# Interface mutations in a minibinder against a MarR family regulator

The binder covers a mostly helical surface of its target, a MarR family DNA-binding transcriptional regulator from Bacillota. Helices from the two ends of the target chain form a patch of aliphatic and aromatic side chains, bordered by polar and charged ones.

Target sequence: MSTEKTRETLNELLVKLFNYILYIEERNLKAKGISLTMSEVHLLENVRNAKNNNMSSIAANMMITKGTLSVNSVKLIKKGYLEKYKDEGDKRISRIKITDKALDVLAIHDEFHEELIDKAVEGLNPRDAEIFNNSIESILLYFRRLYRNHYIQDDLK

Starting binder, 67 residues: SEEERTGEELAEELRDFMNRIDIDSPEALRQYEEFSRRFSRKAAGVSSAAAVLAIVLVAILGFFISQ

Computed backbone of the complex, before any changes:
């Protein structure tokens, strides 16, 4: 009884937290004259952070199809946030990069998230903050392992 | 355990507060400060998973209201 109610309460809190993050960050961006959605900002962030900027690699890191990435990029290219170009050595490879305009948006995004994280952990003692951080890292490593195993199995077939 | 139960109660209290609060209201900061004081007294020394999550979420909520 208690454990099931607690799980439902925690799920509700996480959903509300995600909705608040989306709402407040979009409001902050609008106050600074930026009308991008959070989905668009996160796309720009993934392109900036990509080690390999070919479209297939970026789409795989975002866990979406190349076609979905291509469709979602069209508006951002038209607005001057992204540039798409062909690989110099292999014209079958499409690459995408962010522009200086996108870097300005991502700087605001980065500052918001730095303040959010600083405030989120400020109330935790150092032990609890370390436990929280290690838990997040463990979750990320778990999902990375599942993703890698999925592709390896398909390749061997 | 008593610590797990306390953490569960803290999570429920936070949920109830978040259902009541309008973060765009001019009174949101005052309401948050009142809630945060009571929450902090109950959370003192509690280290269950639910308590740690609730503490983080209260801090994040305060950041949102201050925006």
């Amino acid at each position: 009884m208690s454990t099931e109610k607690t799980r439902e309460t925690l799920n509700e809190l996480l959903v509300k937290l995600f909705n608040y993050i989306l709402y407040i960050e979009e409001r902050n961006l609008k106050a600074k004259g930026i009308s991008l959605t959070m989905s668009e900002v996160h796309l720009l962030e993934n392109v900036r952070n990509a080690k390999n900027n070919n479209m297939s690699s970026i789409a795989a890191n975002m866990m979406i199809t190349k076609g979905t990435l291509s469709v979602n990029s069209v508006k951002l290219i038209k607005k001057g946030y992204l540039e798409k170009y062909k690989d110099e050595g292999d014209k079958r490879i499409s690459r995408i990069k962010i522009t200086d305009k996108a870097l300005d948006v991502l700087a605001i995004h980065d500052e918001f998230h730095e303040e959010l994280i600083d405030k989120a952990v400020e109330g935790l003692n150092p032990r609890d903050a370390e436990i929280f951080n290690n838990s997040i890292e463990s979750i990320l490593l778990y999902f990375r392992r599942l993703y890698r195993n999925h592709y390896i199995q398909d390749d061997l077939k | 355990s008593e610590e797990e139960r306390t953490g569960e109660e803290l999570a429920e209290e936070l949920r109830d507060f978040m259902n009541r609060i309008d973060i765009d209201s001019p009174e949101a900061l005052r309401q948050y400060e009142e809630f945060s004081r009571r929450f902090s007294r109950k959370a003192a020394g509690v280290s269950s998973a639910a308590a740690v999550l609730a503490i983080v979420l209260v801090a994040i909520l305060g950041f949102f209201i201050s925006q």

Binder helix 1 runs along target Thr6, Thr9, Leu13, Lys16 and Tyr20, and the loop after it reaches target Tyr23, Ile24 and Arg27. Binder helix 3 covers the hydrophobic stretch that includes target Leu17, Ile21, Leu116, Ala120 and Phe132.

All structures and outcomes here come from computation, not from measurement. Each trial mutates the incumbent, the best binder so far, and is compared with it.

## Trial 1: p.Met18Leu

The mutation p.Met18Leu is predicted to make the binder less sticky toward the target. In the starting design, Met18 of binder helix 1 lies against target Lys16 and Tyr20. Leucine is also hydrophobic, but it is shorter and branched, so it may lack the reach of the flexible methionine. The variant has no reliable pose in which to check this, and Met18 stays.

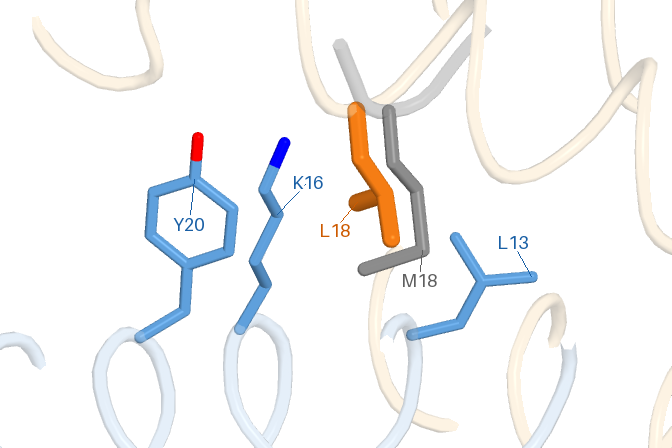
The p.Met18Leu site, with the old side chain in gray, the new one in orange, and target Leu13, Lys16 and Tyr20 in blue. The close-ups each come from a single predicted structure, whose polar contacts are dashed; the text counts only contacts that most of the models share.

## Trial 2: p.Ile60Lys

Carrying p.Ile60Lys, the modelled complex appears less stable than the incumbent's. Ile60, on binder helix 3, sits among target Leu17, Leu116 and Ala120. Where the lysine ends up is uncertain, but none of these side chains can compensate a charge, so the cost of burying one is a likely explanation. The mutation is dropped.

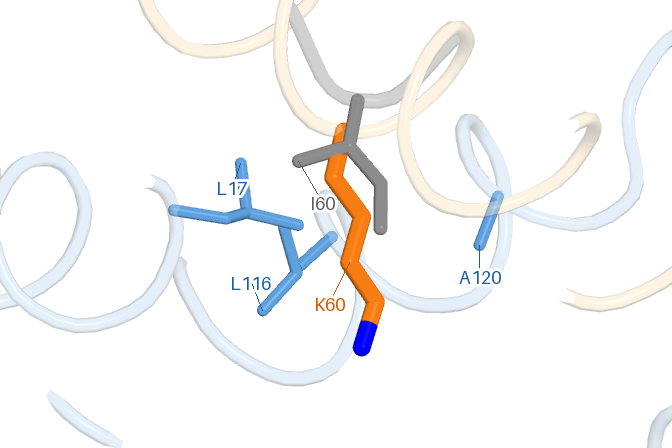
The p.Ile60Lys site with target Leu17, Leu116 and Ala120.

## Trial 3: p.Phe63Ile/p.Gln67Val

The binder bearing p.Phe63Ile/p.Gln67Val is expected to engage the target less tightly than the incumbent does. The ring of Phe63, on binder helix 3, spreads over target Phe112, Glu115, Leu116 and Lys119, while the binder's last residue, Gln67, rests on target Ile24. Smaller, branched replacements plausibly cover less of this surface. The variant cannot be placed with confidence, and neither mutation can be blamed alone. Both are discarded.

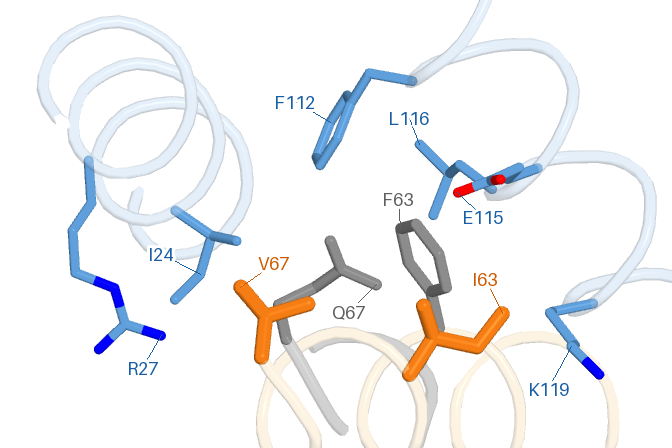
The p.Phe63Ile/p.Gln67Val variant laid onto the incumbent's pose, with target Ile24, Phe112, Glu115, Leu116 and Lys119.

## Trial 4: p.Arg15Glu

Under p.Arg15Glu, the predicted affinity moves downward. Arg15 of binder helix 1 stretches across target Thr9, Glu12 and Leu13. Glutamate shortens the side chain and reverses its charge next to an acidic target residue. Repulsion from target Glu12 is a reasonable inference, although no dependable structure shows it. The incumbent keeps Arg15.

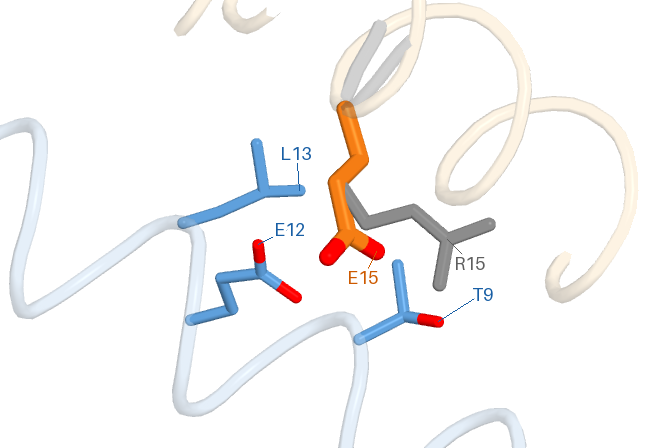
The p.Arg15Glu variant superposed on the incumbent's pose, with target Thr9, Glu12 and Leu13.

## Trial 5: p.Val56Leu

In the prediction, p.Val56Leu renders the binder less sticky toward the target. Val56 of binder helix 3 nestles between target Ala120, Leu124 and Phe132. Leucine preserves the nonpolar character but projects farther from the helix, and it may overfill a space suited to valine. Its actual contacts are unresolved, and Val56 is retained.

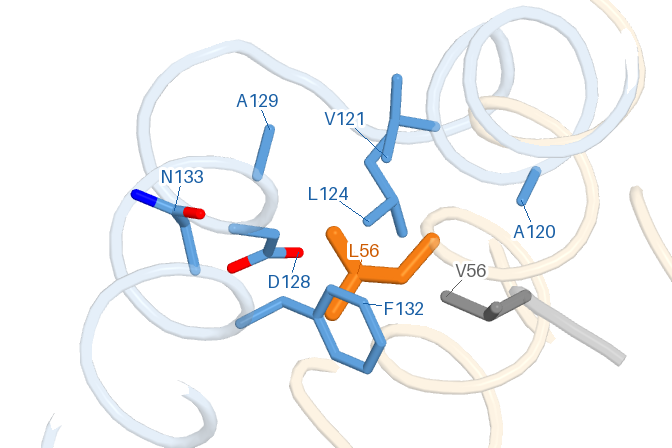
The p.Val56Leu variant laid onto the incumbent's pose, with target Ala120, Leu124, Asp128 and Phe132.

## Trial 6: p.Gln67Gly

With p.Gln67Gly, the computed complex appears less stable than the incumbent's. Glycine removes the side chain with which binder Gln67 meets target Ile24, and its flexibility could also fray the neighbouring end of helix 3. Without a trustworthy pose, these explanations cannot be separated. Gln67 stays.

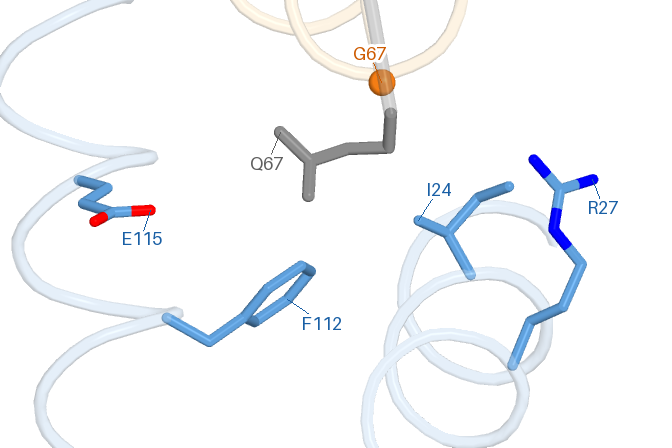
The p.Gln67Gly site with target Ile24, Arg27, Phe112 and Glu115.

## Trial 7: p.Val52Ala

The binder bearing p.Val52Ala is predicted to hold the target less tightly than the incumbent does. Val52, early in binder helix 3, leans against target Asp128. Alanine suits a helix well but offers only a methyl group, so lost surface contact may be the cause. The variant's binding mode is unclear, and the starting design remains the incumbent.

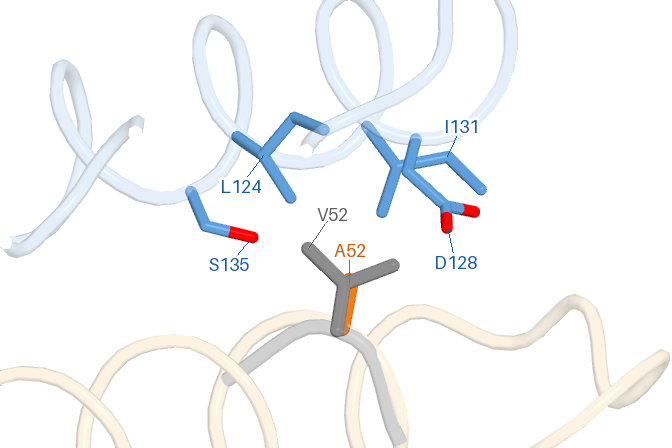
The p.Val52Ala site with target Leu124, Asp128, Ile131 and Ser135.

## Trial 8: p.Ala59Asn

Under p.Ala59Asn, the computed affinity moves upward. Ala59 of binder helix 3 only grazes target Lys119 and Ala120. Asparagine sits against target Ala120 and hydrogen-bonds to the backbone of Ala120 and Glu122, where a target helix gives way to a loop. Helix ends leave backbone groups without their usual partners, and the amide probably helps by supplying one.

Elsewhere, binder Asn19 loses its hydrogen bond to target Lys16, and binder Ile23 and Asp24 no longer pack against target Tyr23. The gain apparently outweighs these losses, and the Asn59 variant becomes the incumbent.

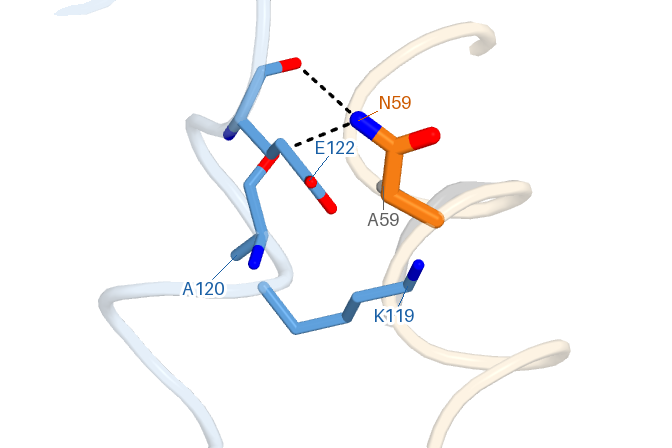
The p.Ala59Asn site with target Lys119, Ala120 and Glu122.

## Trial 9: p.Ile60Val/p.Phe64Leu

Together, p.Ile60Val/p.Phe64Leu are predicted to render the binder far stickier toward the target. Both shrink side chains on binder helix 3. Position 60 keeps target Leu116 and Ala120 and trades Leu17 for Ile21. Position 64 keeps target Tyr20, Ile21 and Ile24 and gives up Leu116.

Other binder residues gain contacts: Leu57 with target Leu14, Leu61 with target Leu17, and Asp24 with target Tyr23. This suggests that less bulk lets the helix settle more closely, although this trial alone cannot divide the credit. Both mutations are carried forward.

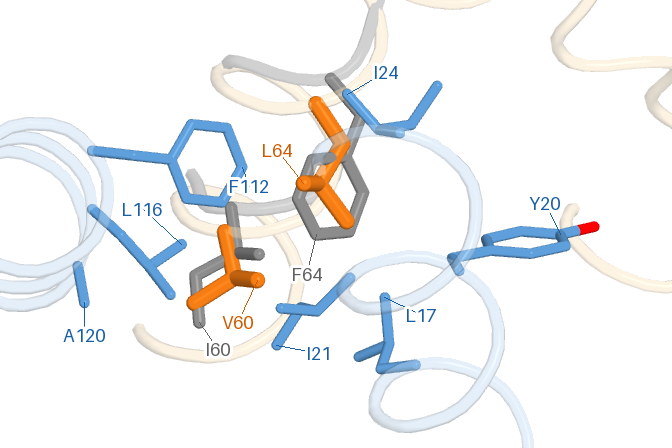
The p.Ile60Val/p.Phe64Leu sites with target Leu17, Tyr20, Ile21, Ile24, Leu116 and Ala120.

## Trial 10: p.Val60Ile

Carrying p.Val60Ile, the modelled complex appears about as stable as the incumbent's. The restored isoleucine touches target Ile21 and Ala120, as valine does, and meets Leu17 in place of Leu116. Either branched hydrophobic residue therefore seems to serve alongside binder Leu64, which points to p.Phe64Leu as the main source of the previous gain. The incumbent keeps Val60.

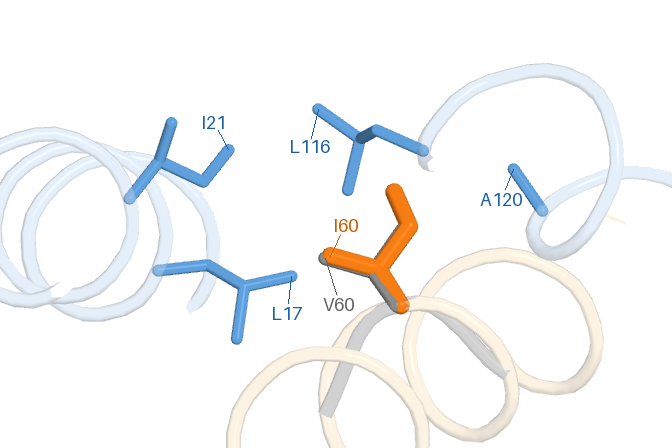
The p.Val60Ile site with target Leu17, Ile21, Leu116 and Ala120.

## Trial 11: p.Asn59Val

The binder bearing p.Asn59Val is expected to engage the target far less tightly than the incumbent does. Valine rests on target Lys119, but its side chain cannot hydrogen-bond to the backbone of Ala120 and Glu122. Nearby, binder Val60 picks up target Leu17, while binder Leu57 loses target Leu14. As valine and asparagine are similar in size, the large drop most likely reflects the missing polar group. Asn59 is retained.

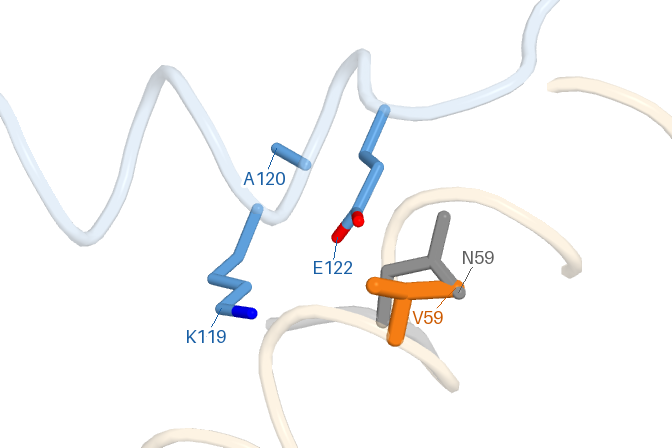
The p.Asn59Val site with target Lys119, Ala120 and Glu122.

## Trial 12: p.Asn59Gln

Under p.Asn59Gln, the predicted affinity hardly moves. Glutamine preserves the packing against target Ala120 and the hydrogen bonds to the Ala120 and Glu122 backbone, and it also bonds to the backbone of target Lys119. The amide seems to matter more than the exact length of the side chain carrying it. With no clear advantage to glutamine, Asn59 stays.

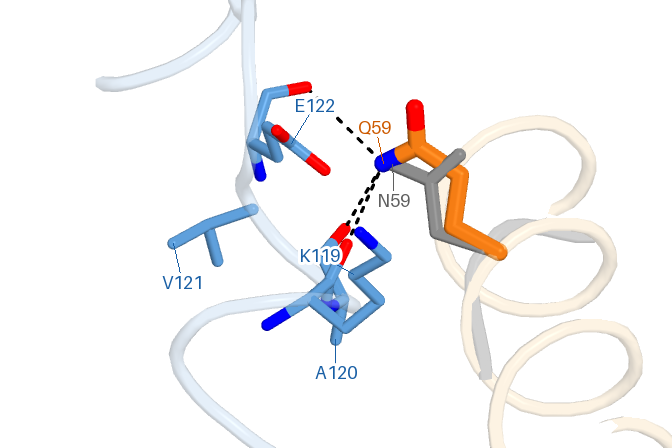
The p.Asn59Gln site with target Lys119, Ala120, Val121 and Glu122.

## Trial 13: p.Ala11Leu

The mutation p.Ala11Leu makes the modelled binder stickier toward the target. Ala11 of binder helix 1 faces target Thr9, Leu10 and Leu13 but scarcely reaches them. Leucine spans the gap to target Leu13, which binder Leu14, Arg15 and Leu57 also touch. More complete burial of that hydrophobic side chain probably accounts for the gain. Leu11 joins the incumbent.

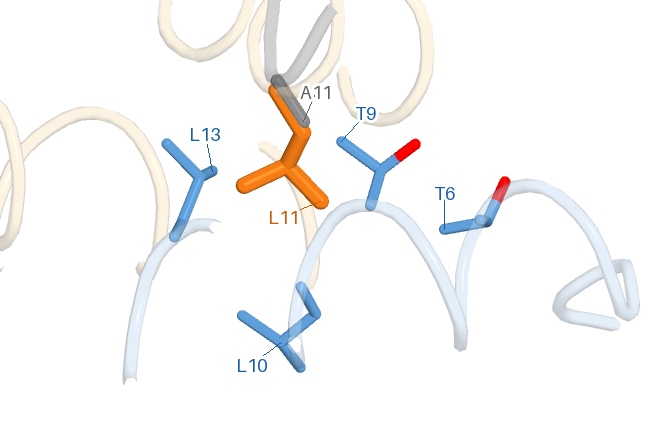
The p.Ala11Leu site with target Thr6, Thr9, Leu10 and Leu13.

## Trial 14: p.Phe39Leu/p.Leu53Ile

With p.Phe39Leu/p.Leu53Ile, the predicted complex looks about as stable as the incumbent's. Position 39, on binder helix 2, has no consistent contact with the target as either residue. On binder helix 3, Leu53 lies against target Phe132 in the incumbent, whereas isoleucine merely brushes target Leu10 and Ser135. That lost packing appears to cost little, unless the two mutations offset each other. Neither is kept.

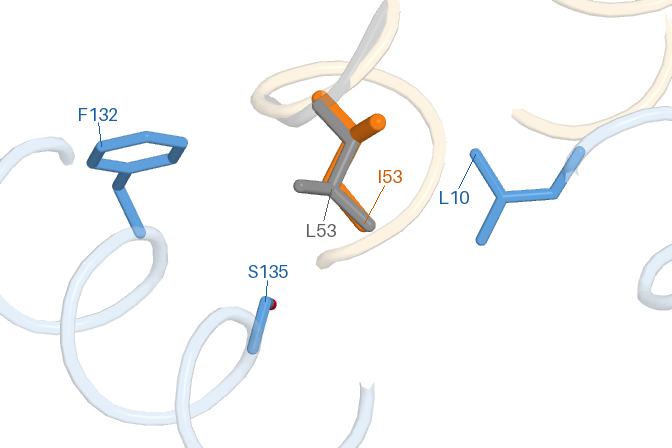
The p.Leu53Ile site with target Leu10, Phe132 and Ser135.

## Trial 15: p.Leu57Phe

The binder bearing p.Leu57Phe is computed to engage the target about as tightly as the incumbent does. Leu57 of binder helix 3 contacts target Leu13 and Leu17, and the aromatic ring extends this to Leu14. Binder Leu11 also gains target Leu10, and binder Ser47 hydrogen-bonds to target Arg127, but binder Leu61 loses target Leu17. The ring seems to be accommodated through a rearrangement with no net benefit. Leu57 stays.

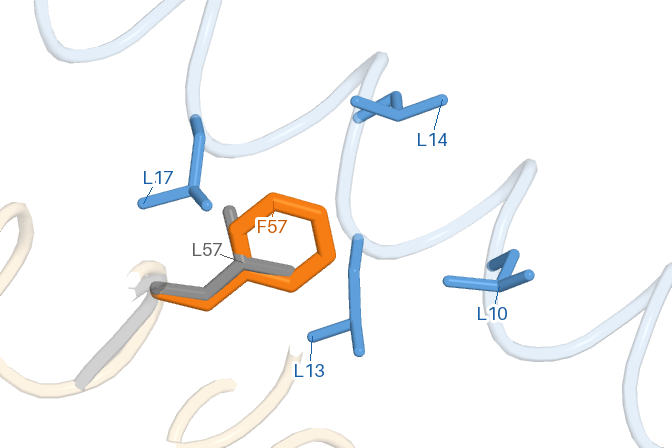
The p.Leu57Phe site with target Leu10, Leu13, Leu14 and Leu17.

## Trial 16: p.Thr6Ile/p.Asn19Asp

Under p.Thr6Ile/p.Asn19Asp, the expected affinity is essentially unchanged. Both positions are on binder helix 1, where residue 6 makes no lasting target contact before or after. Binder Asn19 only skims target Lys16, while aspartate forms a salt bridge with it. Meanwhile, binder Arg15 stops packing against target Glu12. Salt bridges at an interface rim often yield little because water already solvates both charges, which may apply here. The pair is not carried forward.

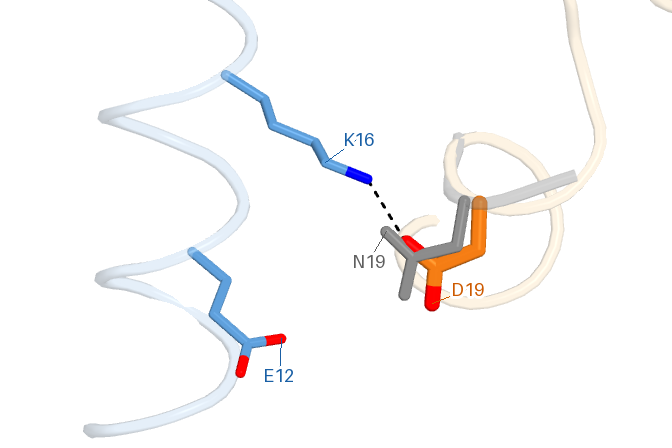
The p.Asn19Asp site with target Glu12 and Lys16.

## Trial 17: p.Ile55Met

By prediction, p.Ile55Met leaves the binder about as sticky toward the target as before. Ile55 of binder helix 3 has only a glancing contact with target Leu124, and methionine has an equally faint one with target Asp128. The position seems too peripheral for this exchange to matter, and Ile55 is retained.

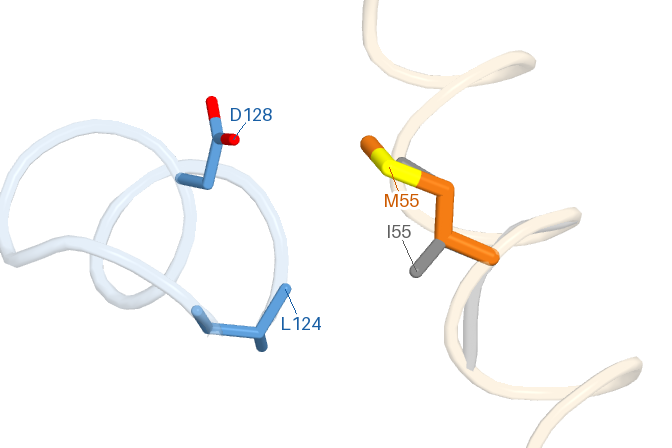
The p.Ile55Met site with target Leu124 and Asp128.

## Trial 18: p.Leu64Phe

Carrying p.Leu64Phe, the modelled complex appears less stable than the incumbent's. Back on binder helix 3, phenylalanine touches more of the target than leucine does, adding Leu17 and Leu116 to Tyr20, Ile21 and Ile24. Binder Met18 also gains target Leu13.

However, binder Leu11 loses target Leu13, binder Leu61 loses target Leu17, and binder Gln67 no longer hydrogen-bonds to target Asn28. The ring may prop the binder in a poorer position, collecting contacts at the expense of other residues. This agrees with trials 9 and 10, and Leu64 stays.

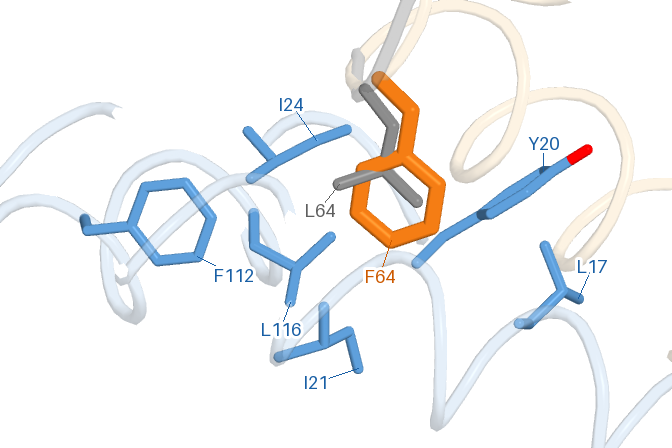
The p.Leu64Phe site with target Leu17, Tyr20, Ile21, Ile24 and Leu116.

## The design with p.Ala11Leu/p.Ala59Asn/p.Ile60Val/p.Phe64Leu

The best design overall is the incumbent established in trial 13. Its predicted binding is far better than that of the starting design, and its interface is modelled with confidence.

Final sequence: SEEERTGEELLEELRDFMNRIDIDSPEALRQYEEFSRRFSRKAAGVSSAAAVLAIVLVNVLGFLISQ

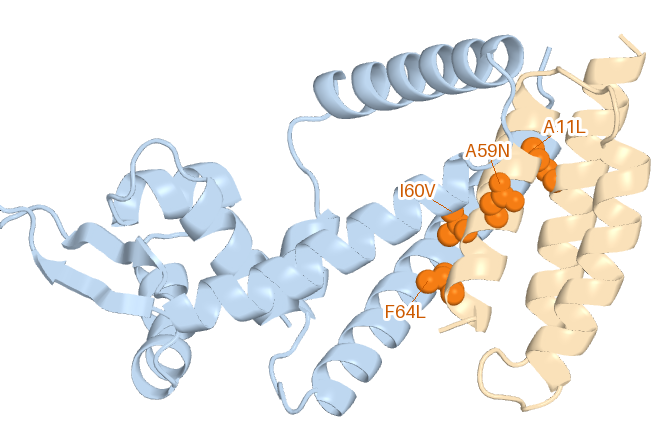
The whole final complex, with the target in pale blue, the binder in pale orange and the side chains of p.Ala11Leu/p.Ala59Asn/p.Ile60Val/p.Phe64Leu as orange spheres.

## What this target wants from a binder

The predictions favor a closely fitted hydrophobic face on binder helix 3. Val56 meets target Ala120 and Phe132, valine or isoleucine serves at binder position 60, and Leu64 meets target Tyr20, Ile21 and Ile24. Binder Leu57 and Leu61 cover target Leu17, with phenylalanine tolerated at 57. Beside this face, they favor an amide at binder position 59, either asparagine or glutamine, to hydrogen-bond to the target backbone around Ala120 and Glu122.

On binder helix 1, they favor leucine at 11 against target Leu13, arginine at 15, which forms a salt bridge with target Glu12 in the final design, and methionine at 18 across target Lys16, Leu17 and Tyr20. Binder Val52 and Gln67 are worth keeping, as probably is Phe63, though it is only mutated as part of a pair. The substitutions tried at binder positions 6, 19, 39, 53 and 55 make little computed difference.

The predictions disfavor lysine at binder position 60, glutamate at 15, leucine at 18, a small nonpolar residue at 59, and trimming 52 or 67. They also disfavor extra bulk at 56 and 64, even when, as at 64, the larger side chain touches more of the target.